The target was UPF0045 protein ECM15 from Eremothecium gossypii.

Target sequence: MSKLHTLVDICMVPLGTSSPSVSDYVTKIEKRIRESHLKSTMHSFGTTIEGPWDEVMSLIGQLHEYSHELGYVRIHTEMRLGTRTDKQQTAQDKVDVVEKKLSDY

Starting antibody Fv, numbered sequentially along each chain: VH: QVQLVQSGAEVKKPGSSVKVSCKASGGTFTGYVINWVRQAPGQGLEWMGGISNLLDFANYAQKFQGRVTITADKSTSTAYMELSSLRSEDTAVYYCARDYKSQREYYRAIDVWGQGTTVTVSS VL: QSVLTQPPSASGTPGQRVTISCSGSSSNIGLDGVNWYQQLPGTAPKLLIYDNKKRPSGVPDRFSGSKSGTSASLAISGLQSEDEADYYCAALDYYTGLWVFGGGIKLTVL

This is the structural model for those sequences.
């Protein structure tokens, strides 16, 4: 399995439910992400998770299993996931590079 | 308050295996990583690996890859470390330790240590 | 070879302030918090400092930590005879998710 350092932004959505509150589901998922050892940052549209590929993907799989344990039968997850091998870069570094370039304008 | 209690001392012959247990009490066992750190006589601390109970995922230091297996049993809140193909240089005290991750400002700390398990490898 | 570098020994006299150093890299100390451990003879390590400068409950404020770039320091003010111990720094490597330790430093109180 891969040890590539991974930056992922995820949004998990249960399908086929008429009502429970989406915020309740989102809260339970965020709580489970925070119970993991991986670094994560919640934002308005999802959660960014940082770490080795195998660990990140294991967490995402566990979140799907957890969702089914909660009684949701269909889960849709959108992800934007990136890796690179030409240099080491954190999620904050990507933001910092852009902010630096903006300040040069 | 989290406590980690390890199994007792072991005397082993070269080529055999040892399995050390680490029982956790207090806190939420699934919410943190259990690490294994060893210390040979007169030497420093050497990280061997750790297991995320939530993910059922173990990481290992490259030096021990292939000889060490770290597992956990959530129902008994117990982690295990098994080291195979023992050599005399594996004589050491073996510690388990909790790896705590903060919920707000991100940090991790190995904050609670077991009492240690002495493993002696001699012929 | 330990991944984090510490001098092998240090010494001081009671009441003195001593500083213990730890040198790492941009992937560990540069990106993750440094933890410090005290190990008294015959005992398990004990957490002294976490996240660079925070003290657990029960650790006296004469122990303080700091970090600058890829280097960290543990300072002990008002040195006491019971501070004679081995001291280790540790940090997580941000990219690999693996822990790295310093080689330890033996502090002797004269």
């Amino acid at each position: 399995m891969s040890k590539l350092h991974t930056l992922v932004d995820i949004c998990m959505v249960p399908l086929g439910t008429s009502s429970p509150s989406v915020s309740d589901y989102v809260t339970k998922i965020e709580k489970r992400i925070r119970e993991s050892h991986l670094k994560s940052t919640m934002h308005s549209f999802g959660t960014t998770i940082e770490g080795p590929w195998d660990e990140v993907m294991s967490l995402i799989g566990q979140l799907h299993e957890y969702s089914h344990e909660l009684g949701y039968v269909r889960i849709h997850t959108e992800m934007r996931l990136g890796t690179r091998t030409d240099k080491q870069q954190t999620a904050q570094d990507k933001v910092d590079v852009v902010e630096k370039k903006l300040s040069d304008y | 308050q989290v406590q980690l209690v390890q199994s007792g001392a072991e005397v082993k012959k070269p080529g055999s295996s040892v399995k050390v247990s680490c029982k956790a009490s207090g806190g939420t066992f699934t919410g943190y990583v259990i690490n294994w750190v060893r210390q040979a006589p007169g030497q420093g601390l050497e990280w061997m690996g750790g297991i995320s109970n939530l993910l059922d995922f173990a990481n290992y230091a490259q030096k021990f890859q292939g000889r060490v297996t770290i597992t956990a049993d959530k129902s008994t809140s117990t982690a295990y470390m098994e080291l195979s193909s023992l050599r005399s240089e594996d004589t050491a005290v073996y510690y388990c330790a909790r790896d705590y991750k903060s919920q707000r400002e991100y940090y991790r700390a190995i904050d609670v240590w077991g009492q240690g398990t002495t493993v002696t490898v001699s012929s | 070879q330990s991944v984090l570098t510490q001098p092998p020994s240090a010494s001081g006299t009671p009441g003195q302030r001593v500083t213990i150093s730890c040198s790492g890299s941009s992937s560990n100390i540069g990106l993750d918090g440094v933890n410090w451990y005290q190990q008294l003879p015959g005992t398990a390590p004990k957490l002294l400092i976490y996240d660079n400068k925070k003290r657990p409950s029960g650790v006296p404020d004469r122990f303080s930590g700091s970090k600058s770039g890829t280097s960290a320091s543990l300072a002990i003010s008002g040195l006491q005879s019971e501070d004679e111990a081995d001291y280790y720094c540790a940090a997580l490597d941000y990219y690999t998710g693996l822990w790295v330790f310093g080689g330890g430093i033996k502090l002797t109180v004269l």

All structures and effects on binding described here were computed, not measured.

## Round 1

Heavy L55I, Q103R and Y106Q were tried together. Leu55 had touched target His37 and Leu59 and hydrogen-bonded to Ser58 through its own backbone. Gln103 had bonded to the backbone of target Arg34, and Tyr106 had rested on target Lys39.

Under these mutations, predicted binding was about the same, and the starting design remained the parent. Ile55 lay along the target helix from Glu55 to Gln62, Arg103 formed a salt bridge with target Glu35, and Gln106 bonded to target Ser40. The new contacts may simply have offset those surrendered.

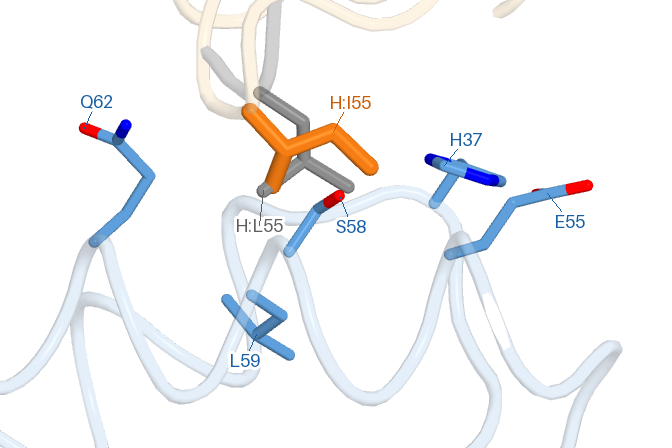
Heavy L55I beside target His37, Glu55, Ser58, Leu59 and Gln62, with the old side chain gray, the new one orange and target residues blue. Each close-up shows one of several predicted models, with close polar atoms joined by dashes; some don't hold up in repeat predictions, and the text doesn't count them.

## Round 2

Light Y94H, Y95Q and T96I altered CDR-L3. Tyr94 had hydrogen-bonded to target His5 and Glu50 and touched Thr90, Tyr95 had leaned on target His5 and Gln88, and Thr96 had grazed target Pro52 and Glu55.

The predicted effect on binding was severely detrimental, and the parent was kept. The antibody could no longer be placed reliably on the target. Loss of the tyrosine contacts was a plausible cause, although no mutation was tested alone.

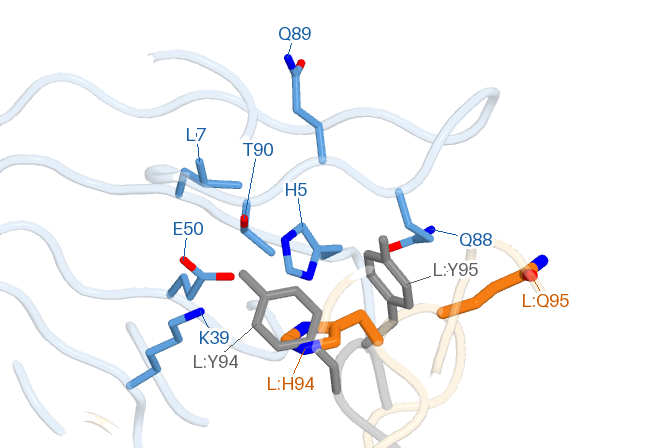
Light Y94H and Y95Q near target His5, Glu50, Gln88 and Thr90.

## Round 3

Heavy G31I was paired with heavy D99E. Gly31, in CDR-H1, had only brushed target Glu35, and Asp99, in CDR-H3, had made no lasting contact.

Judged against the parent, the computed effect on binding was an improvement, and both mutations were carried forward. Ile31 settled against target Glu35, while Glu99 just reached target His37. Isoleucine probably supplied packing surface that glycine lacked, but the longer acid may also have contributed.

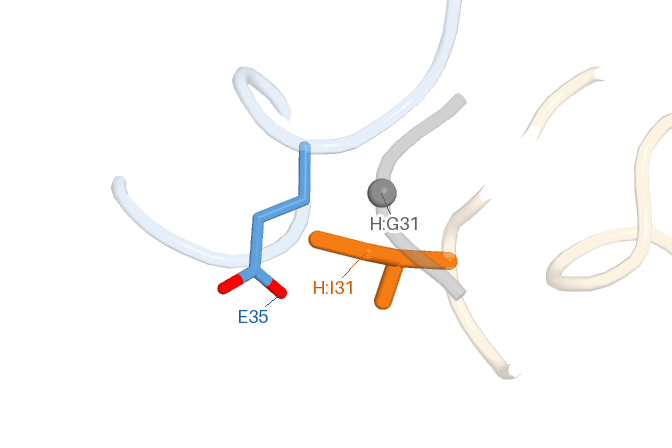
Heavy G31I beside target Glu35.

## Round 4

Here light G97H was examined, at a CDR-L3 position with no stable target contact.

Predicted binding was enhanced by it, and His97 joined the parent. The new side chain lay against target Pro52 and Glu55 and hydrogen-bonded to the glutamate. Histidine likely suited this patch because it offered both a flat face for the proline and a donor for the carboxylate.

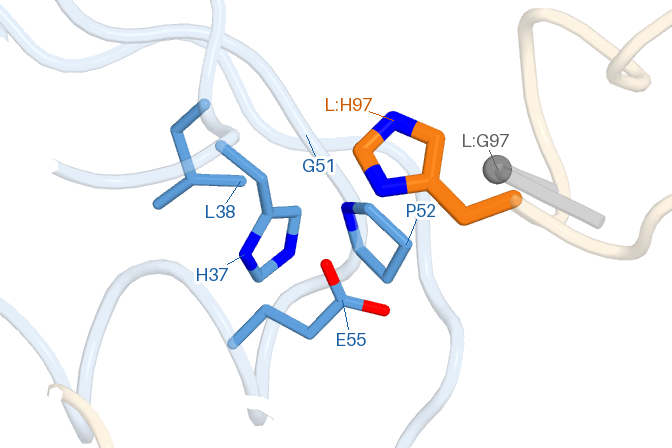
Light G97H among target His37, Leu38, Gly51, Pro52 and Glu55.

## Round 5

Heavy L54S and N59R were combined with light H97V. Leu54 had covered target Arg32, Glu35 and Ser36, Asn59 had bonded to target Lys3, and His97 had engaged target Pro52 and Glu55.

Under these mutations, modelled binding was far worse, and they were discarded. Ser54 made only glancing contacts, and Val97 kept target Pro52 but lost Glu55. Arg59 formed a salt bridge with that glutamate, which apparently could not make up for the lost packing and hydrogen bonds.

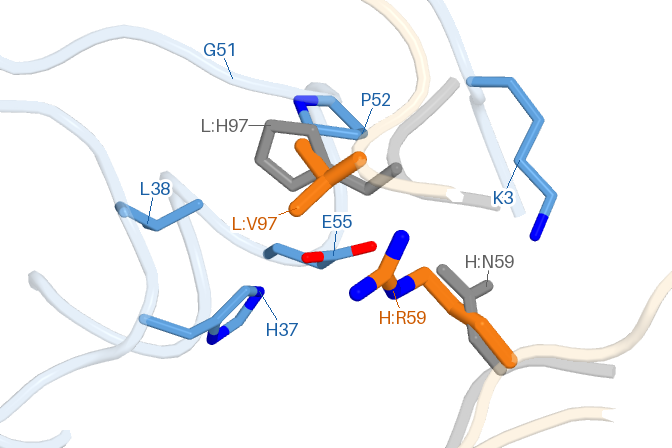
Light H97V and heavy N59R near target Lys3, Pro52 and Glu55.

## Round 6

Heavy L55I returned with heavy Y106H. In this parent, Leu55 had touched target His37, Ser58 and Leu59. Tyr106 had bonded to the backbone of target His37 and lain across Leu38 and Lys39.

The predicted effect on binding was essentially neutral, so the parent stood. Ile55 added contact with target Glu55, while His106 gave up the tyrosine's contacts and bonded to target Lys39 through its own backbone. A new salt bridge from light Asp32 to that lysine may have compensated.

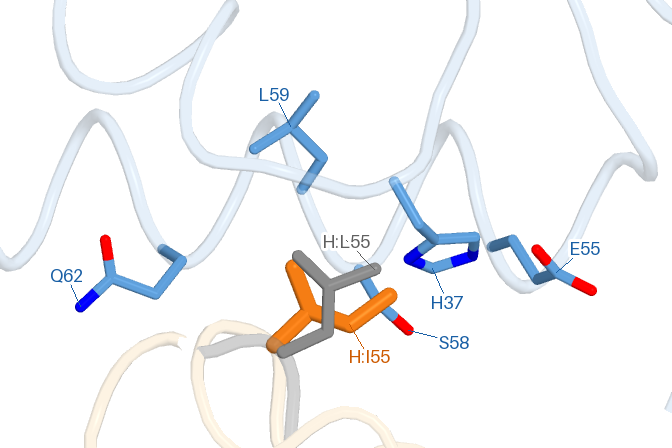
Heavy L55I with target His37, Glu55, Ser58, Leu59 and Gln62.

## Round 7

Heavy Y100A and Y106Q removed aromatic rings from CDR-H3. Tyr100 had lacked a steady partner, whereas Tyr106 had met the target loop from His37 to Lys39.

Relative to the parent, the computed effect on binding was about neutral, and neither was retained. Ala100 grazed target His37, and Gln106 hydrogen-bonded to target Lys39 and Ser40. Heavy Glu99 and Arg108 gained bonds to target His37 as other contacts lapsed, suggesting an even exchange.

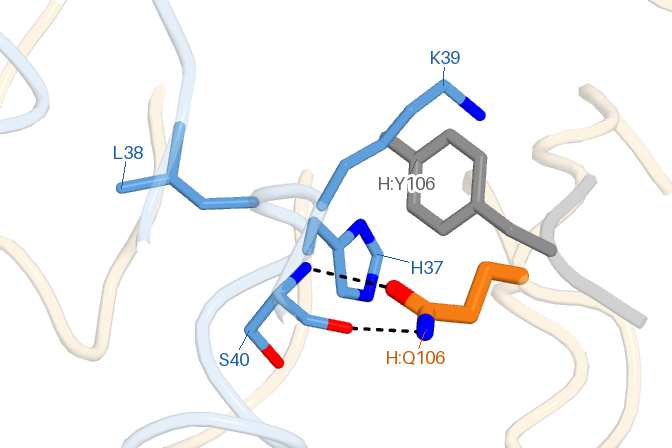
Heavy Y106Q along target His37, Leu38, Lys39 and Ser40.

## Round 8

This round examined heavy R108N and light H97N. Arg108 had rested on target His37, and His97 had contacted target Pro52 and Glu55.

Predicted binding was diminished by the pair, which was dropped. Asn108 scarcely reached the target. Asn97 still bonded to target Glu55 but lay against His37 instead of Pro52, and heavy Lys101 and Tyr106 lost bonds to the target backbone. The smaller side chains probably packed less well, though either could have been responsible.

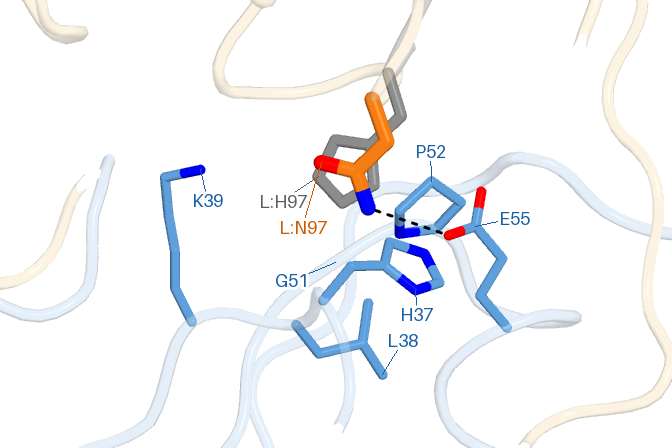
Light H97N near target His37, Pro52 and Glu55.

## Round 9

Heavy E99Q accompanied heavy Q103W. Glu99 had lightly touched target His37, while Gln103, in this parent, had met target Arg34 and hydrogen-bonded to Ser40.

Under these mutations, predicted binding was slightly worse, and the parent was kept. Gln99 bonded to target His37, and Trp103 stayed against target Arg34 without bonding to Ser40. Heavy Lys101 also lost bonds to the backbone of target Ser36 and Leu38, which may have tipped the balance.

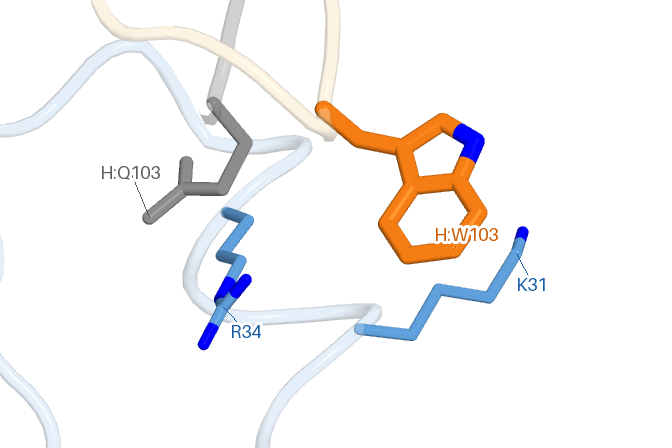
Heavy Q103W near target Lys31 and Arg34, with the parent overlaid on the new pose.

## Round 10

Heavy I31S and K101P were joined by light Y94K. Ile31 had touched target Glu35, and Lys101 had hydrogen-bonded to the backbone of target Arg34, Ser36 and Leu38. Tyr94 had sat among target His5, Lys39, Glu50 and Thr90, bonding to Glu50.

The computed effect on binding was strongly detrimental, and the set was rejected. No dependable model of the complex emerged. Proline cannot donate lysine's hydrogen bonds, and the other mutations removed packing surfaces, so several losses may have compounded.

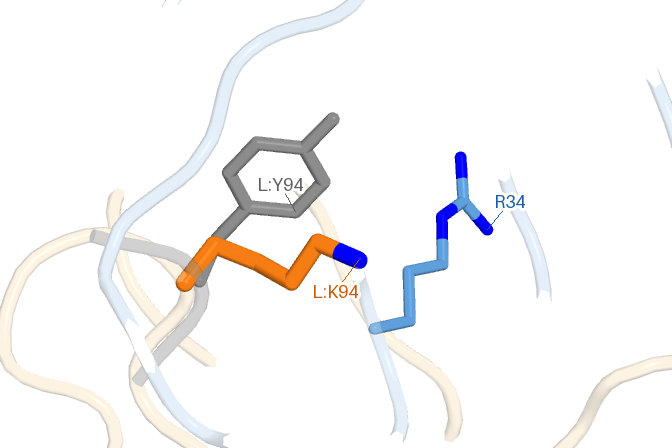
Light Y94K and target Arg34, with the parent overlaid on the new pose.

## Round 11

Heavy L55I and F57Y, both in CDR-H2, were combined with heavy S102N. Leu55 had contacted target His37, Ser58 and Leu59, Phe57 had lain on target Asp54 and Glu55, and Ser102 had made no consistent contact.

Judged against the parent, the predicted effect on binding was an improvement, and all three were carried forward. Ile55 added target Glu55, Tyr57 kept the same neighbors, and Asn102 remained unengaged. Light Tyr95 also reached target Gln89. These contacts did not clearly explain the gain, since the same additions had appeared in the neutral round 6.

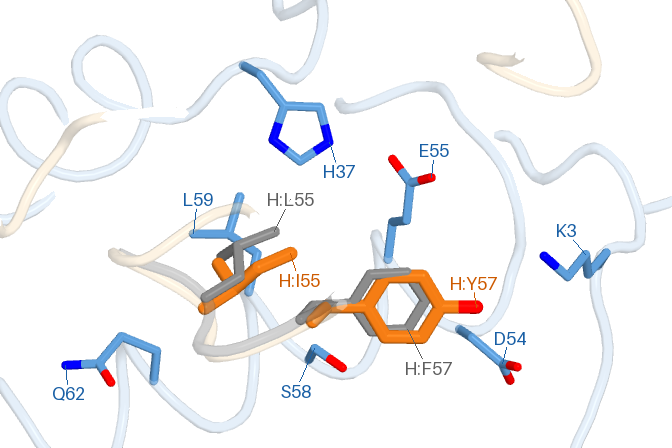
Heavy L55I and F57Y near target His37, Asp54, Glu55, Ser58 and Leu59.

## Round 12

Heavy Q103Y and R108H were examined with light Y95H. Gln103 had engaged target Arg34, Arg108 had touched target His37, and Tyr95 had spanned target His5, Gln88, Gln89 and Thr90.

Modelled binding was greatly diminished by them, and the parent stayed. The antibody's placement was too uncertain to assign new contacts. Replacing Tyr95 or Arg108 had also accompanied declines in rounds 2 and 8, suggesting that one or both mattered.

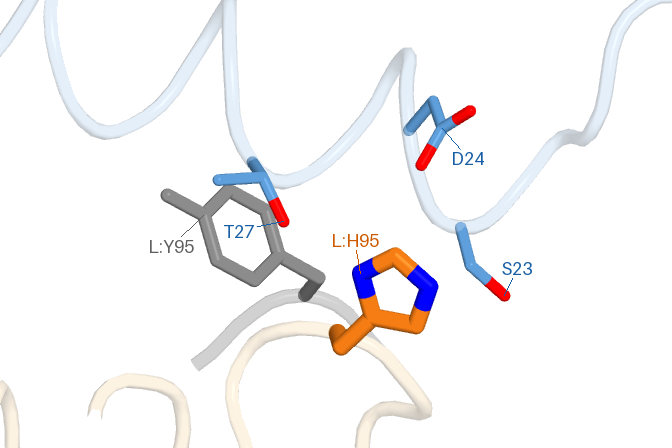
Light Y95H near target Ser23, Asp24 and Thr27, with the parent overlaid on the new pose.

## Round 13

Heavy Y57F, K101P and Y106G came next. Tyr57 had rested on target Asp54 and Glu55, while Lys101 and Tyr106 had bonded to the target backbone between Arg34 and Leu38.

Under these mutations, predicted binding was worse, and none was adopted. Phe57 kept its neighbors, Pro101 touched target Glu35 and His37 without hydrogen bonding, and Gly106 merely skimmed target Lys39. The lost hold on the target backbone was the likeliest cause, though the reversion at heavy position 57 may have shared in it.

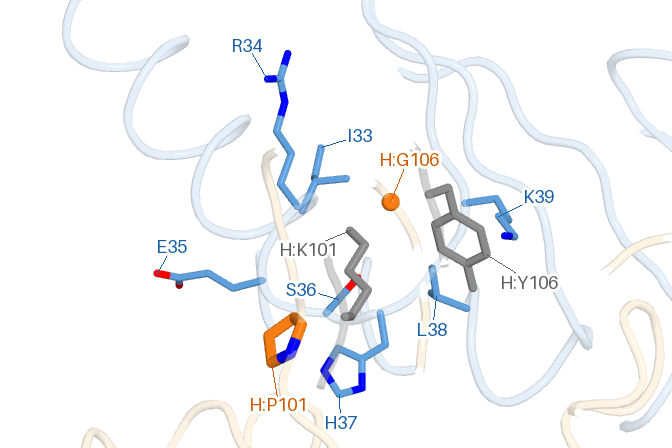
Heavy K101P and Y106G along target Ile33 to Lys39.

## Round 14

Heavy Y100A and Y106Q were repeated on the newer parent. Tyr100 had again lacked a regular partner, and Tyr106 had contacted target His37, Leu38 and Lys39.

The computed effect on binding was roughly neutral, leaving the parent unchanged. Ala100 stayed unengaged, while Gln106 lay on target Lys39 and hydrogen-bonded to it and to Ser40. As in round 7, polar contacts seemed able to stand in for the ring.

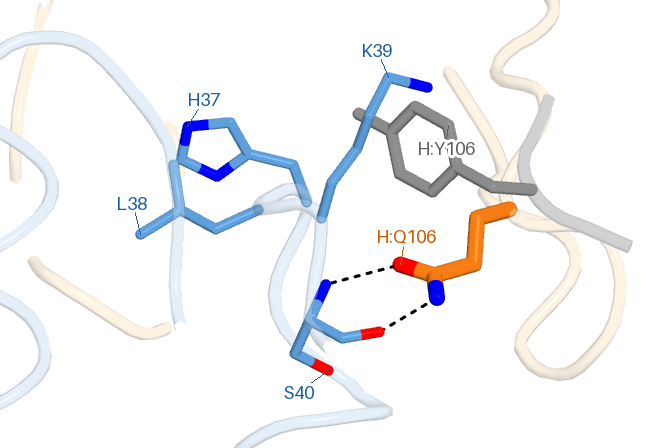
Heavy Y106Q beside target His37, Leu38, Lys39 and Ser40.

## Round 15

Heavy Y32M and Y100A replaced tyrosines in CDR-H1 and CDR-H3, neither of which had made sustained contact with the target.

Compared with the parent, the predicted effect on binding was about neutral, and neither was kept. Met32 found no partner, while the backbone of Ala100 bonded to target His37. Nearby contacts were both gained and lost, suggesting that neither ring was essential.

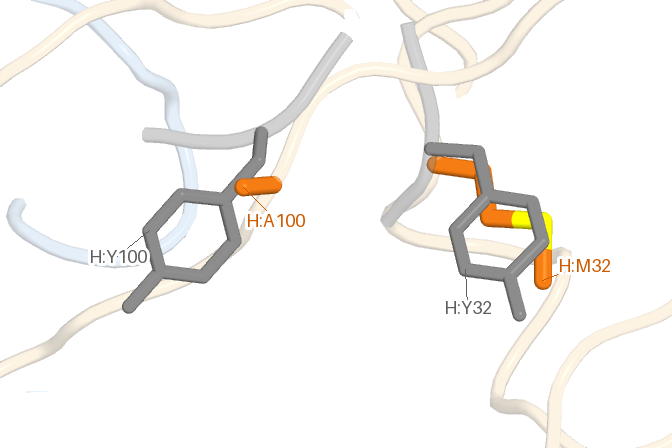
Heavy Y100A and Y32M, with no target residue close enough to be drawn.

## Round 16

Here light Y94N was examined alone. Tyr94 had lain against target Lys39, Glu50 and Thr90 and hydrogen-bonded to Glu50.

Predicted binding was diminished by it, and the tyrosine was retained. Asn94 only grazed target His5, Glu50 and Thr90, and light Leu31 and Tyr95 lost contact with that threonine. Asparagine was probably too short to fill the site, a loss that new hydrogen bonds elsewhere did not offset.

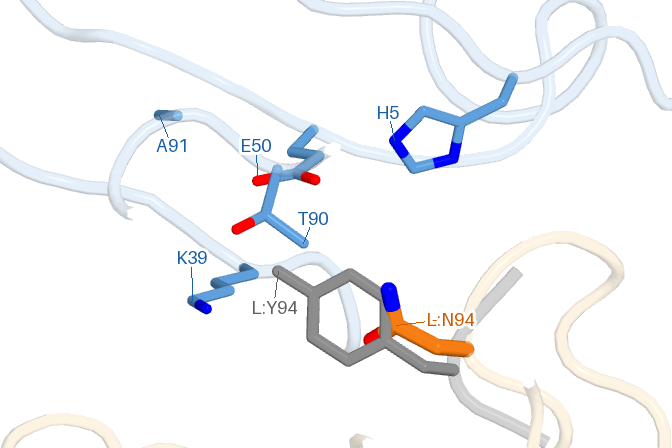
Light Y94N among target His5, Lys39, Glu50, Thr90 and Ala91.

## The resulting design

The best design carried heavy G31I and D99E from round 3, light G97H from round 4, and heavy L55I, F57Y and S102N from round 11. It was predicted to bind far better than the starting antibody, with a confidently modelled interface.

Final sequence: VH: QVQLVQSGAEVKKPGSSVKVSCKASGGTFTIYVINWVRQAPGQGLEWMGGISNLIDYANYAQKFQGRVTITADKSTSTAYMELSSLRSEDTAVYYCAREYKNQREYYRAIDVWGQGTTVTVSS VL: QSVLTQPPSASGTPGQRVTISCSGSSSNIGLDGVNWYQQLPGTAPKLLIYDNKKRPSGVPDRFSGSKSGTSASLAISGLQSEDEADYYCAALDYYTHLWVFGGGIKLTVL

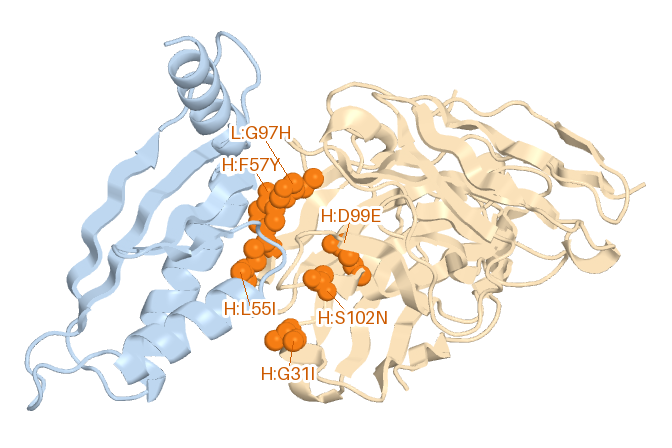
The final complex, with the target pale blue, the antibody pale orange and side chains that differ from the start as orange spheres.

## What the target favored

On the light chain, the predictions favored rings that could also hydrogen-bond: His97 against target Pro52 and Glu55, and Tyr94 against target Glu50 and Thr90. Only these preferences were isolated by single mutations. Combined mutations also supported keeping light Tyr95 beside target His5 and Gln88 to Thr90.

On the heavy chain, the favored designs placed aliphatic Ile31 and Leu54 around target Glu35, and aliphatic Ile55 and aromatic Tyr57 along the target helix bearing Glu55. They held the target's His37 loop with long side chains, Lys101 donating hydrogen bonds to the backbone and Arg108 lying against the histidine. Heavy positions 32, 100 and 106 were more tolerant, the last accepting glutamine or histidine.

The predictions disfavored shortening light Tyr94, as well as combinations that put proline at heavy 101 or shrank heavy Leu54, heavy Arg108, light Tyr95 or light His97. An extra salt bridge or hydrogen bond did not reliably help when existing contacts were given up. The designs that advanced added contacts, notably where glycines had stood, while preserving the established interface.